User: The target is Nus factor SuhB from Escherichia coli.

Target sequence: MHPMLNIAVRAARKAGNLIAKNYETPDAVEASQKGSNDFVTNVDKAAEAVIIDTIRKSYPQHTIITEESGELEGTDQDVQWVIDPLDGTTNFIKRLPHFAVSIAVRIKGRTEVAVVYDPMRNELFTATRGQGAQLNGYRLRGSTARDLDGTILATGFPFKAKQYATTYINIVGKLFNECADFRRTGSAALDLAYVAAGRVDGFFEIGLRPWDFAAGELLVREAGGIVSDFTGGHNYMLTGNIVAGNPRVVKAMLANMRDELSDALKR

Starting minibinder: RRRFFDDDDDLDDLFRRGFRGSPAERRQYLQFLRQAIKNSKKGFSEAAMRALIKFMSFADEDEVEELVGYMRPADRRLYYRLMR

The two are predicted to dock like this:
Amino acid sequence: MHPMLNIAVRAARKAGNLIAKNYETPDAVEASQKGSNDFVTNVDKAAEAVIIDTIRKSYPQHTIITEESGELEGTDQDVQWVIDPLDGTTNFIKRLPHFAVSIAVRIKGRTEVAVVYDPMRNELFTATRGQGAQLNGYRLRGSTARDLDGTILATGFPFKAKQYATTYINIVGKLFNECADFRRTGSAALDLAYVAAGRVDGFFEIGLRPWDFAAGELLVREAGGIVSDFTGGHNYMLTGNIVAGNPRVVKAMLANMRDELSDALKR
Amino acid sequence: RRRFFDDDDDLDDLFRRGFRGSPAERRQYLQFLRQAIKNSKKGFSEAAMRALIKFMSFADEDEVEELVGYMRPADRRLYYRLMR
């Protein structure tokens, strides 16, 4: 096991245990709004602190990038831990048990280690670059779909990029002509982990932040899938515009999206 | 073992009737849909309108009436044809 994967798994399990404990005690959970449809709780912050502490005991020199604290610069400019301590905070607040801890380690701009941990289902998704993706130790392979017929696609409303609201509806409309249905689960990290596991056949979303997808993108690639921006390129780390799935599903999704994209979404 | 939730009805509830608990969240969903409708320059295809109708499924009658009121005349005619 990669040494940093071991630390990432330990951190995710500690944070997940804290999250699960607090899930059963909602009266103690304090929520505040950071922006439109963007919430944080004391549990998010506590889980983040547990993850940072766990990383820093082994790697005090590494940079940590988190949803709640932003960039915590280390002395080693090459190694970045990208974390979302609780992806799916709205689900957590509503007592819908679908949320996860997401941890990625990026080395010189390349994701090398990924963990997505669902504490409610006790499902641990892991990957190390070149070693494949696993769920609870079992090797993952994504969907074998050859086109969109019969597929289930995951997505979410781009609440943080509402200028694309009309475009989003038009894209979904085009994809509905072809696929069987779609899912909006409230956790991009789990959506991508589910692409890697073949539980959904593809994924797209507009304007995600790095901590939403950094782990999930390695899971998808290590399960035999691909991740691209909306042009089929590699700019998704900068834009947060993501399509994921097996190569045939992604090609079909991009073809259906192409004529609906604004110039801003083609970058 | 289930993939996301207990069954597909749970996902449909989140998608159609999934009021997320707070009035603020409900308002944000309505604001998103309102913005998508108001900003449409060339109108919605039949497929896009069917998707929009599905996204509006959580809304009550007054909220639907407001959203439909923002539609372009051609989109409103399409909406009523599909709801017939």
């Amino acid at each position: 096991m990669h040494p940093m994967l071991n630390i990432a798994v330990r951190a995710a399990r500690k944070a997940g245990n804290l999250i699960a404990k607090n899930y059963e005690t909602p009266d103690a959970v304090e929520a505040s709004q950071k922006g439109s449809n963007d919430f944080v709780t004391n549990v998010d912050k506590a889980a983040e602190a547990v993850i940072i502490d766990t990383i820093r005991k082994s790697y005090p020199q590494h940079t940590i990038i988190t949803e709640e604290s932003g960039e915590l610069e280390g002395t080693d400019q090459d190694v970045q831990w990208v974390i979302d301590p609780l992806d799916g905070t709205t689900n957590f607040i509503k007592r819908l048990p679908h949320f996860a801890v997401s941890i990625a380690v990026r080395i010189k701009g390349r994701t090398e280690v990924a963990v997505v941990y669902d504490p409610m289902r006790n499902e641990l998704f892991t990957a190390t670059r070149g070693q494949g993706a696993q769920l609870n130790g079992y090797r993952l392979r994504g969907s074998t779909a050859r086109d969109l017929d019969g597929t289930i696609l995951a997505t979410g409303f781009p609440f943080k990029a509402k200028q694309y609201a009309t475009t989003y509806i038009n894209i979904v409309g085009k994809l509905f002509n072809e696929c069987a249905d779609f899912r909006r689960t409230g956790s991009a990290a789990l959506d991508l982990a589910y692409v890697a596991a073949g539980r959904v056949d593809g994924f797209f979303e507009i304007g995600l932040r790095p901590w939403d997808f950094a782990a999930g993108e390695l899971l998808v690639r290590e399960a035999g899938g691909i991740v691209s921006d909306f042009t089929g390129g590699h700019n998704y780390m900068l834009t947060g515009n993501i399509v994921a799935g097996n190569p045939r599903v992604v090609k079909a999704m991009l073809a259906n999206m192409r004529d609906e994209l604004s110039d801003a979404l083609k970058r | 073992r289930r993939r996301f939730f207990d069954d597909d009805d749970d996902l449909d509830d989140l998608f159609r009737r999934g009021f997320r608990g707070s009035p603020a969240e409900r308002r944000q969903y309505l604001q998103f849909l309102r913005q998508a409708i108001k900003n449409s320059k060339k109108g919605f295809s039949e497929a896009a309108m069917r998707a929009l109708i599905k996204f509006m499924s959580f809304a009550d009658e007054d909220e639907v009436e407001e959203l439909v009121g923002y539609m372009r005349p051609a989109d409103r005619r399409l909406y009523y044809r599909l709801m017939r």

All structures and outcomes here are computed predictions, with no experiment to confirm them.

What does F55L do in the binder?

Reply: F55 is in helix 2, with unknown contacts because the starting design has no reliable placement on SuhB. The substitution is expected to hurt. The variant cannot be placed either, so contacts offer no explanation.

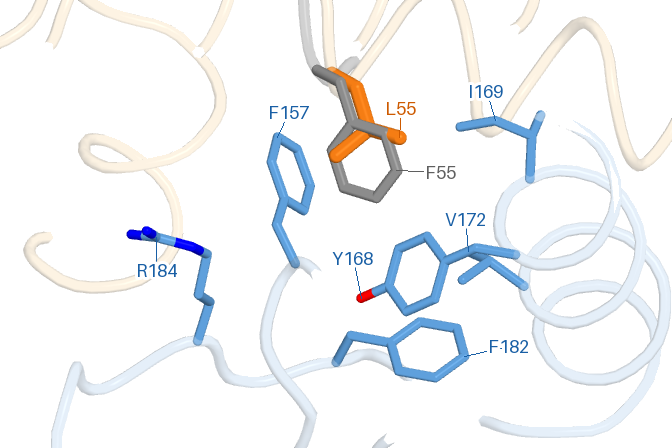
F55L is shown by target F157, I169 and V172, with the old side chain gray, the new one orange and target residues blue. Throughout, dashed lines are the polar contacts of just the one model drawn; some don't hold up in repeat predictions, and the text doesn't count them.

User: What about A36Q/F44T/F55V?

Reply: These sit in helix 1, a loop and helix 2, with no known partners. The variant is inferior to the start by the score. Its placement stays uncertain, and no single substitution can be blamed.

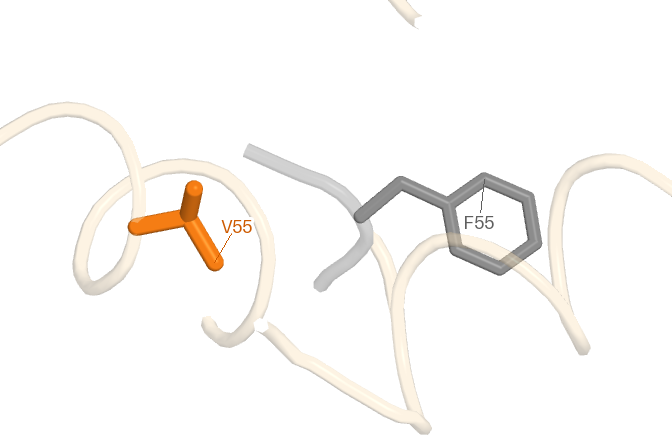
F55V is shown with the old binder overlaid on the new pose and no target residue nearby.

User: And A36L/F44T?

Reply: Again, neither original residue has dependable contacts. This pair is also expected to hurt, for no visible reason. It shares F44T with the previous variant, but neither isolates it.

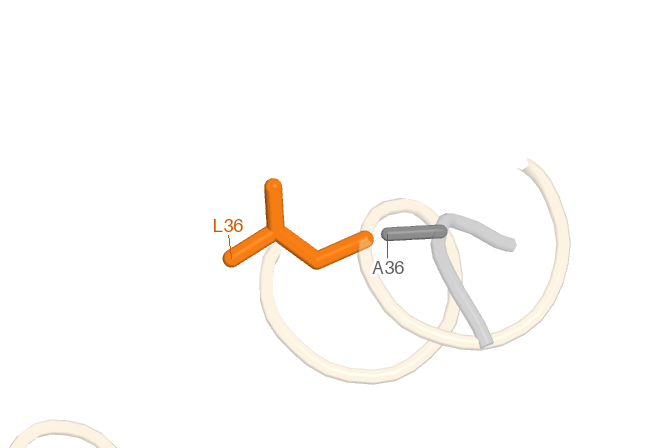
A36L is shown with the old binder overlaid on the new pose and no target residue in range.

User: How does L14S fare?

Reply: L14 is a loop residue without an established partner. The score is essentially unchanged, so the start remains the working design. S14 only grazes target R184, apparently too lightly to matter.

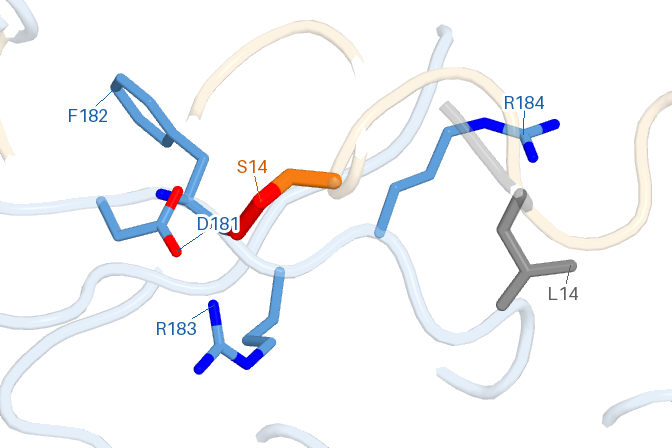
L14S appears near target F182, R183 and R184, with the old binder overlaid on the new pose.

User: What happens with A48V?

Reply: A48 lies in helix 2, its contacts unresolved. Valine is inferior by the score. Its branched side chain generally suits helices less well than alanine, but without a trustworthy pose the cause stays open.

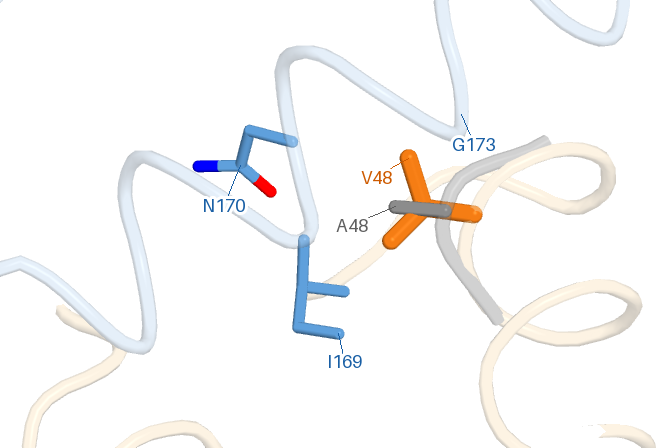
A48V is shown with target I169, N170 and G173.

User: And F4W/F44Y/A47T?

Reply: These replace two loop phenylalanines and a helix 2 alanine, none with known contacts. Together they are expected to hurt. No clear interface emerges to explain why.

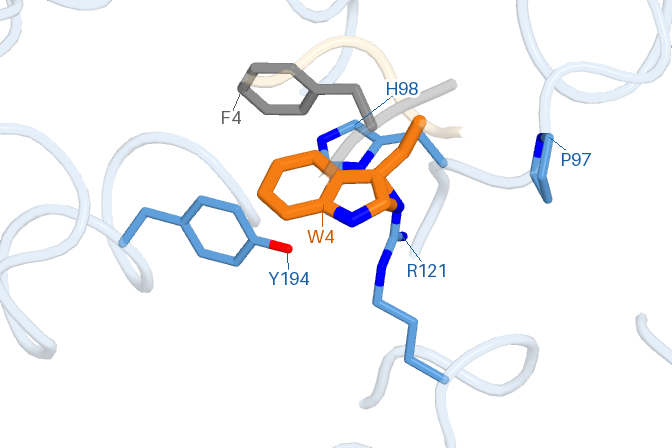
F4W appears near target H98, R121 and Y194, with the old binder overlaid on the new pose.

User: What about R20K/A48F/L52I?

Reply: R20 is in a loop and the others in helix 2, all without defined partners. By the score, this variant is inferior. It has no dependable placement to interpret, and the start is kept.

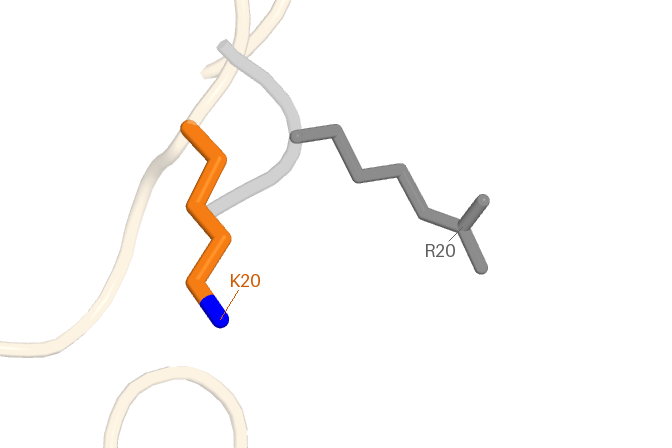
R20K is shown with the old binder overlaid on the new pose and no target residue close enough to draw.

User: What does A51V do?

Reply: A51, in helix 2, has no assignable contacts. The substitution is expected to help, and this variant becomes the working design. V51 rests against I169 and V172 on a target helix. Its added methyl groups probably cover this hydrophobic patch and give the binder a foothold.

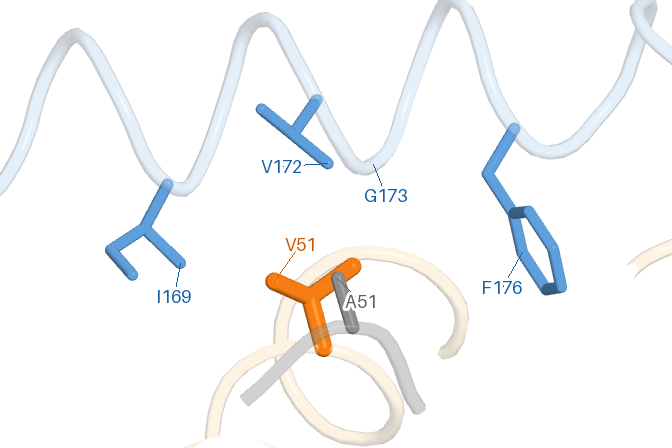
A51V is shown with target I169, V172, G173 and F176.

User: On that background, how does S22D/A48S fare?

Reply: Loop residue S22 grazes target K94, while A48 brushes target I169, N170 and G173. The pair is superior by the score and is carried forward. D22 forms a salt bridge with K94, and S48 sits against N170 and hydrogen-bonds to it. Turning marginal contacts into matched polar pairs plausibly explains the gain, though their shares cannot be separated.

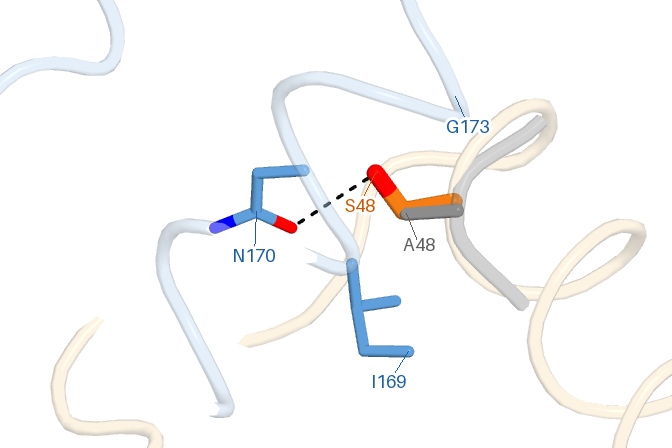
A48S is shown with target I169, N170 and G173.

User: What about L11F/Q28E/Y29M?

Reply: Loop residue L11 just reaches target T185. In helix 1, Q28 contacts target N37 and F159, while Y29 lies against target F157, F159 and R184, hydrogen-bonding to the arginine.

The combination is expected to help greatly and becomes the working design. In a shifted pose, F11 nestles among target T155, F157, F176, F182 and R184. E28 keeps the glutamine's partners and adds a hydrogen bond to target S36 and a salt bridge to target K162. M29 retains F157 and F159. Elsewhere, binder F5 gains target R183, T185 and V200, while binder F32 loses F157. Aromatic burial and the new charge pair probably contribute, but neither is isolated.

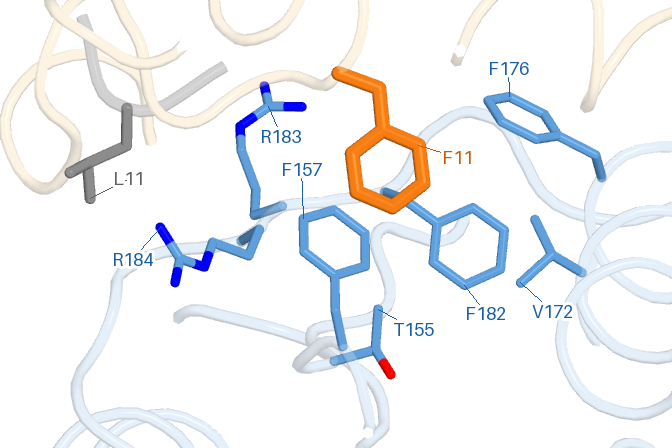
L11F appears among target F157, F176, F182 and R184, with the old binder overlaid on the new pose.

User: And L14F/F15W/F58Y?

Reply: In the binder's loop, L14 contacts target F157 and R184, and F15 also meets F157. F58, in helix 2, has no persistent partner.

This variant is superior by the score, so all three join the working design. The pose moves again, and F14 fits among target T155, F157, Y168, V172, F182, R183 and R184. W15 lies against target F176 and F182 and hydrogen-bonds to target D181, while Y58 stays unengaged. Binder F11 now reaches target L96 and H98, and binder D12 meets R183. Binder F5 loses target V200, binder D9 loses a backbone hydrogen bond to R184, and binder D10 leaves the similarly charged D181.

The larger rings at 14 and 15 likely fill this hydrophobic surface better, and tryptophan offers a hydrogen bond donor that phenylalanine's ring lacks. The credit still belongs to the set.

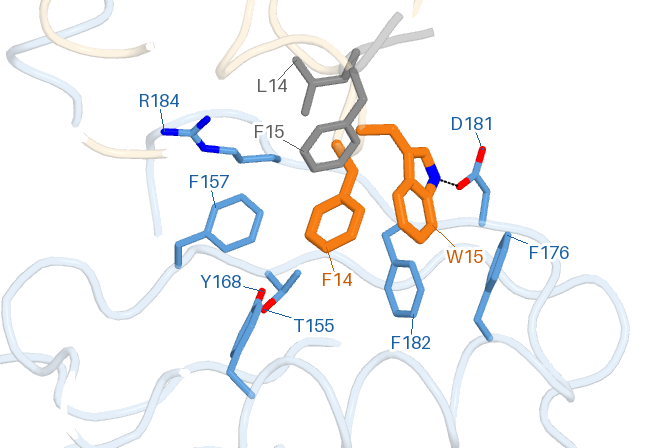
L14F and F15W appear with target F157, F176, D181 and F182, with the old binder overlaid on the new pose.

User: How does E28D/Q35D/S48L fare?

Reply: E28 touches target F159 and pairs with target K162. Q35, also in helix 1, contacts target K162 and A165, and S48 hydrogen-bonds to target N170. The variant is far inferior by the score. It can no longer be placed reliably, so reasons are tentative: the shorter D28 may not reach K162, and leucine cannot replace serine's hydroxyl.

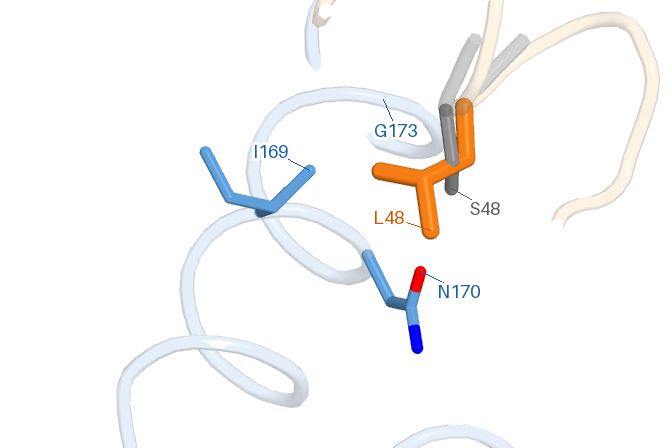
S48L appears by target I169, N170 and G173, with the variant overlaid on the earlier pose.

User: What about M29I/A36Q/S48R?

Reply: M29 lies against target F157 and F159. A36 touches target A165 and makes a backbone hydrogen bond to target T166, while S48 engages target N170. These substitutions are expected to hurt badly. No credible pose remains. Longer side chains at 36 and 48 may crowd the target helix, though M29I could also contribute.

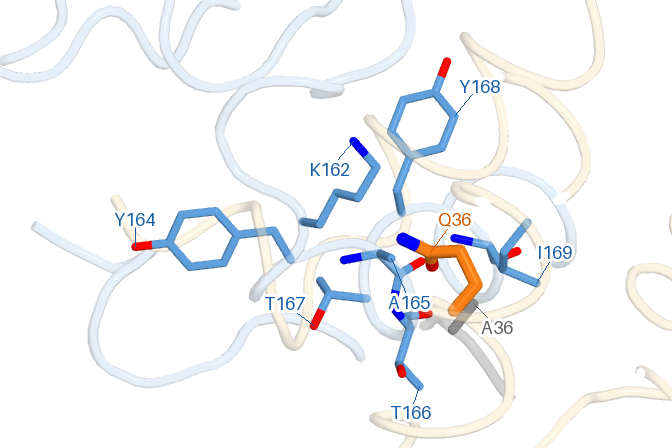
A36Q appears by target A165, T166 and I169, with the variant overlaid on the earlier pose.

User: What does E25A do?

Reply: E25, in helix 1, forms salt bridges with target K94 and R184. By the score, alanine is far inferior. A25 holds no lasting contact, and the binder shifts: its F11 leaves target L96 and H98, its D12 loses packing with target R183, and its D10 nears the like charge of target D181. Binder F44 gains target I169, evidently without compensating. This lone substitution suggests that the glutamate's charge pairing holds the wider interface in position.

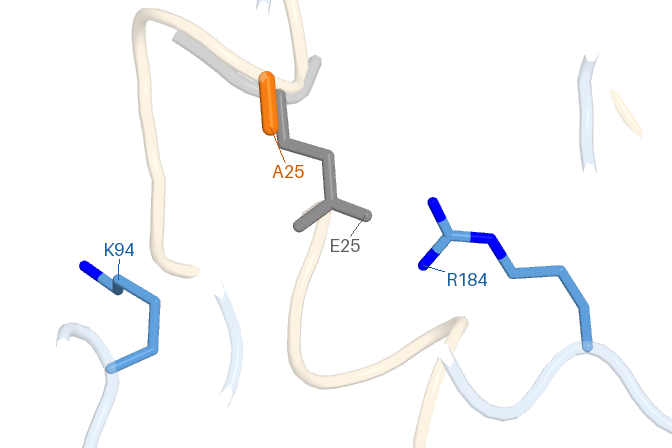
E25A is shown with target K94 and R184.

User: And F4Y/D12Q/F55Y?

Reply: F4 contacts target Y194 and R199. Loop residue D12 touches target T185, forms a salt bridge with target R183 and bonds backbone to backbone with target R184. F55 rests on target F157 and I169.

The trio is expected to hurt severely. In the altered pose, Y4 disengages, Q12 only grazes target F182, and Y55 keeps just F157. Binder F14 loses target T155, F157 and V172 while gaining L96, and binder F44 picks up I169. Removing the charge may unseat the loop, and a hydroxyl at 55 may suit its nonpolar surroundings poorly, but the effects are entangled.

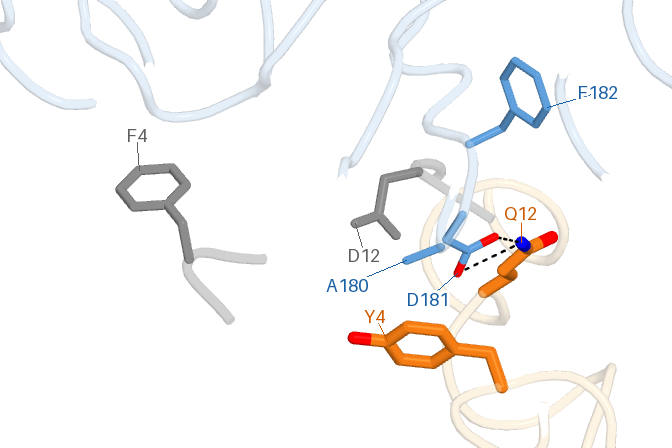
F4Y and D12Q appear with target A180, D181 and F182, with the old binder overlaid on the new pose.

User: What happens with F4Q/F5H/L33M?

Reply: F4 meets target Y194 and R199, and its loop neighbor F5 meets target H98, T185 and Y194. L33, in helix 1, skims target I169. The result is about level by the score, and the working design stays. Q4 and H5 make no stable contacts, while M33 still skims I169. The two phenylalanines may therefore matter less than their contacts suggest.

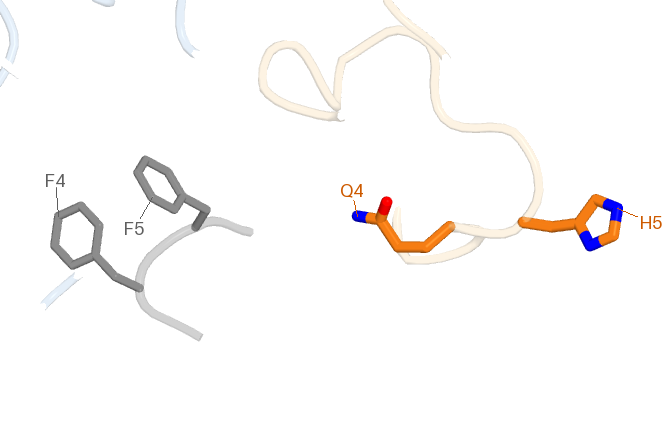
F4Q and F5H are shown with the old binder overlaid on the new pose and no target residue nearby.

User: How does F4L/Q35L/F55G fare?

Reply: F4 lies against target Y194 and R199, Q35 against target K162 and A165, and F55 against target F157 and I169. The variant is expected to hurt. L4 and G55 lack steady partners, and L35 keeps only K162. As the pose changes, binder F11 trades target L96 and H98 for V172, F176 and F182, and binder D12 loses packing with target R183. Since F4 seems dispensable, losing the F55 ring is a plausible cause, though Q35L cannot be excluded.

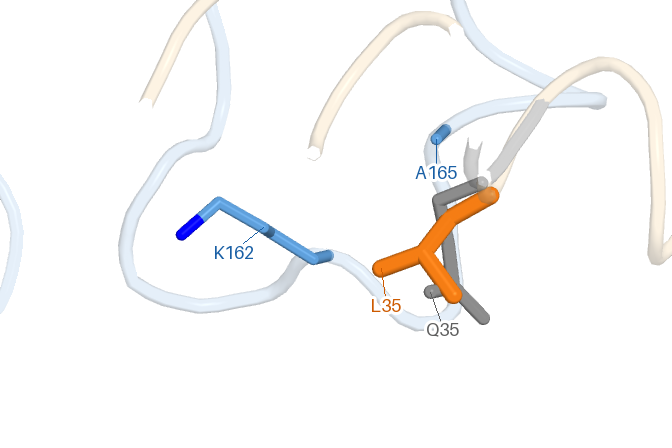
Q35L is shown with target K162 and A165.

User: Which design comes out best overall?

Reply: The one carrying L11F/L14F/F15W/S22D/Q28E/Y29M/A48S/A51V/F58Y. It is far superior to the start by the score, with a confidently predicted interface.

Final sequence: RRRFFDDDDDFDDFWRRGFRGDPAERREMLQFLRQAIKNSKKGFSEASMRVLIKFMSYADEDEVEELVGYMRPADRRLYYRLMR

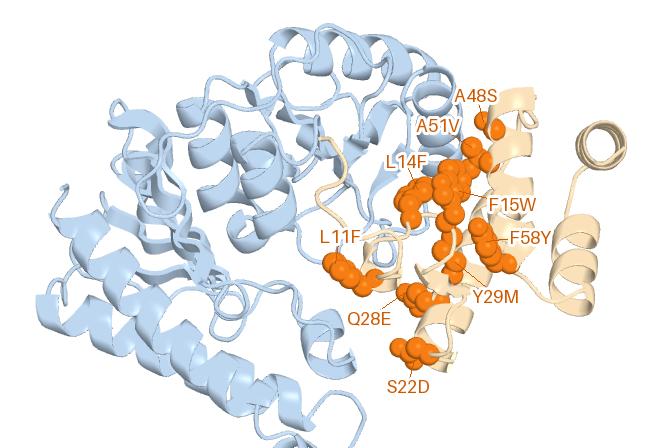
The final complex shows the target in pale blue and the binder in pale orange, with side chains that differ from the start as orange spheres.

User: What does this target want from a binder?

Reply: The predictions favor a broad hydrophobic interface supported by matched charges. Aromatic binder residues F11, F14 and W15 cover the target from L96 and H98 across to F157, F176 and F182. Nonpolar M29 and F32 in helix 1 meet target F157 and F159, while V51 and F55 in helix 2 cover the patch around target I169. Among these, V51 alone shows its benefit as a single substitution.

Acidic side chains are favored at binder positions 12, 25 and 28, facing target R183, the K94 and R184 pair, and K162 respectively. The evidence is clearest for E25. Small residues appear to suit binder positions 36 and 48, with serine at 48 bonding to target N170. Binder F4 and F5 seem replaceable, and D22 and Y58 are carried along without steady contacts in the final complex.

The predictions argue against removing the charge at 25. Less directly, since most of the evidence comes from combined substitutions, they also disfavor neutralizing D12, adding bulk at 36 or 48, and replacing the phenylalanine at 55.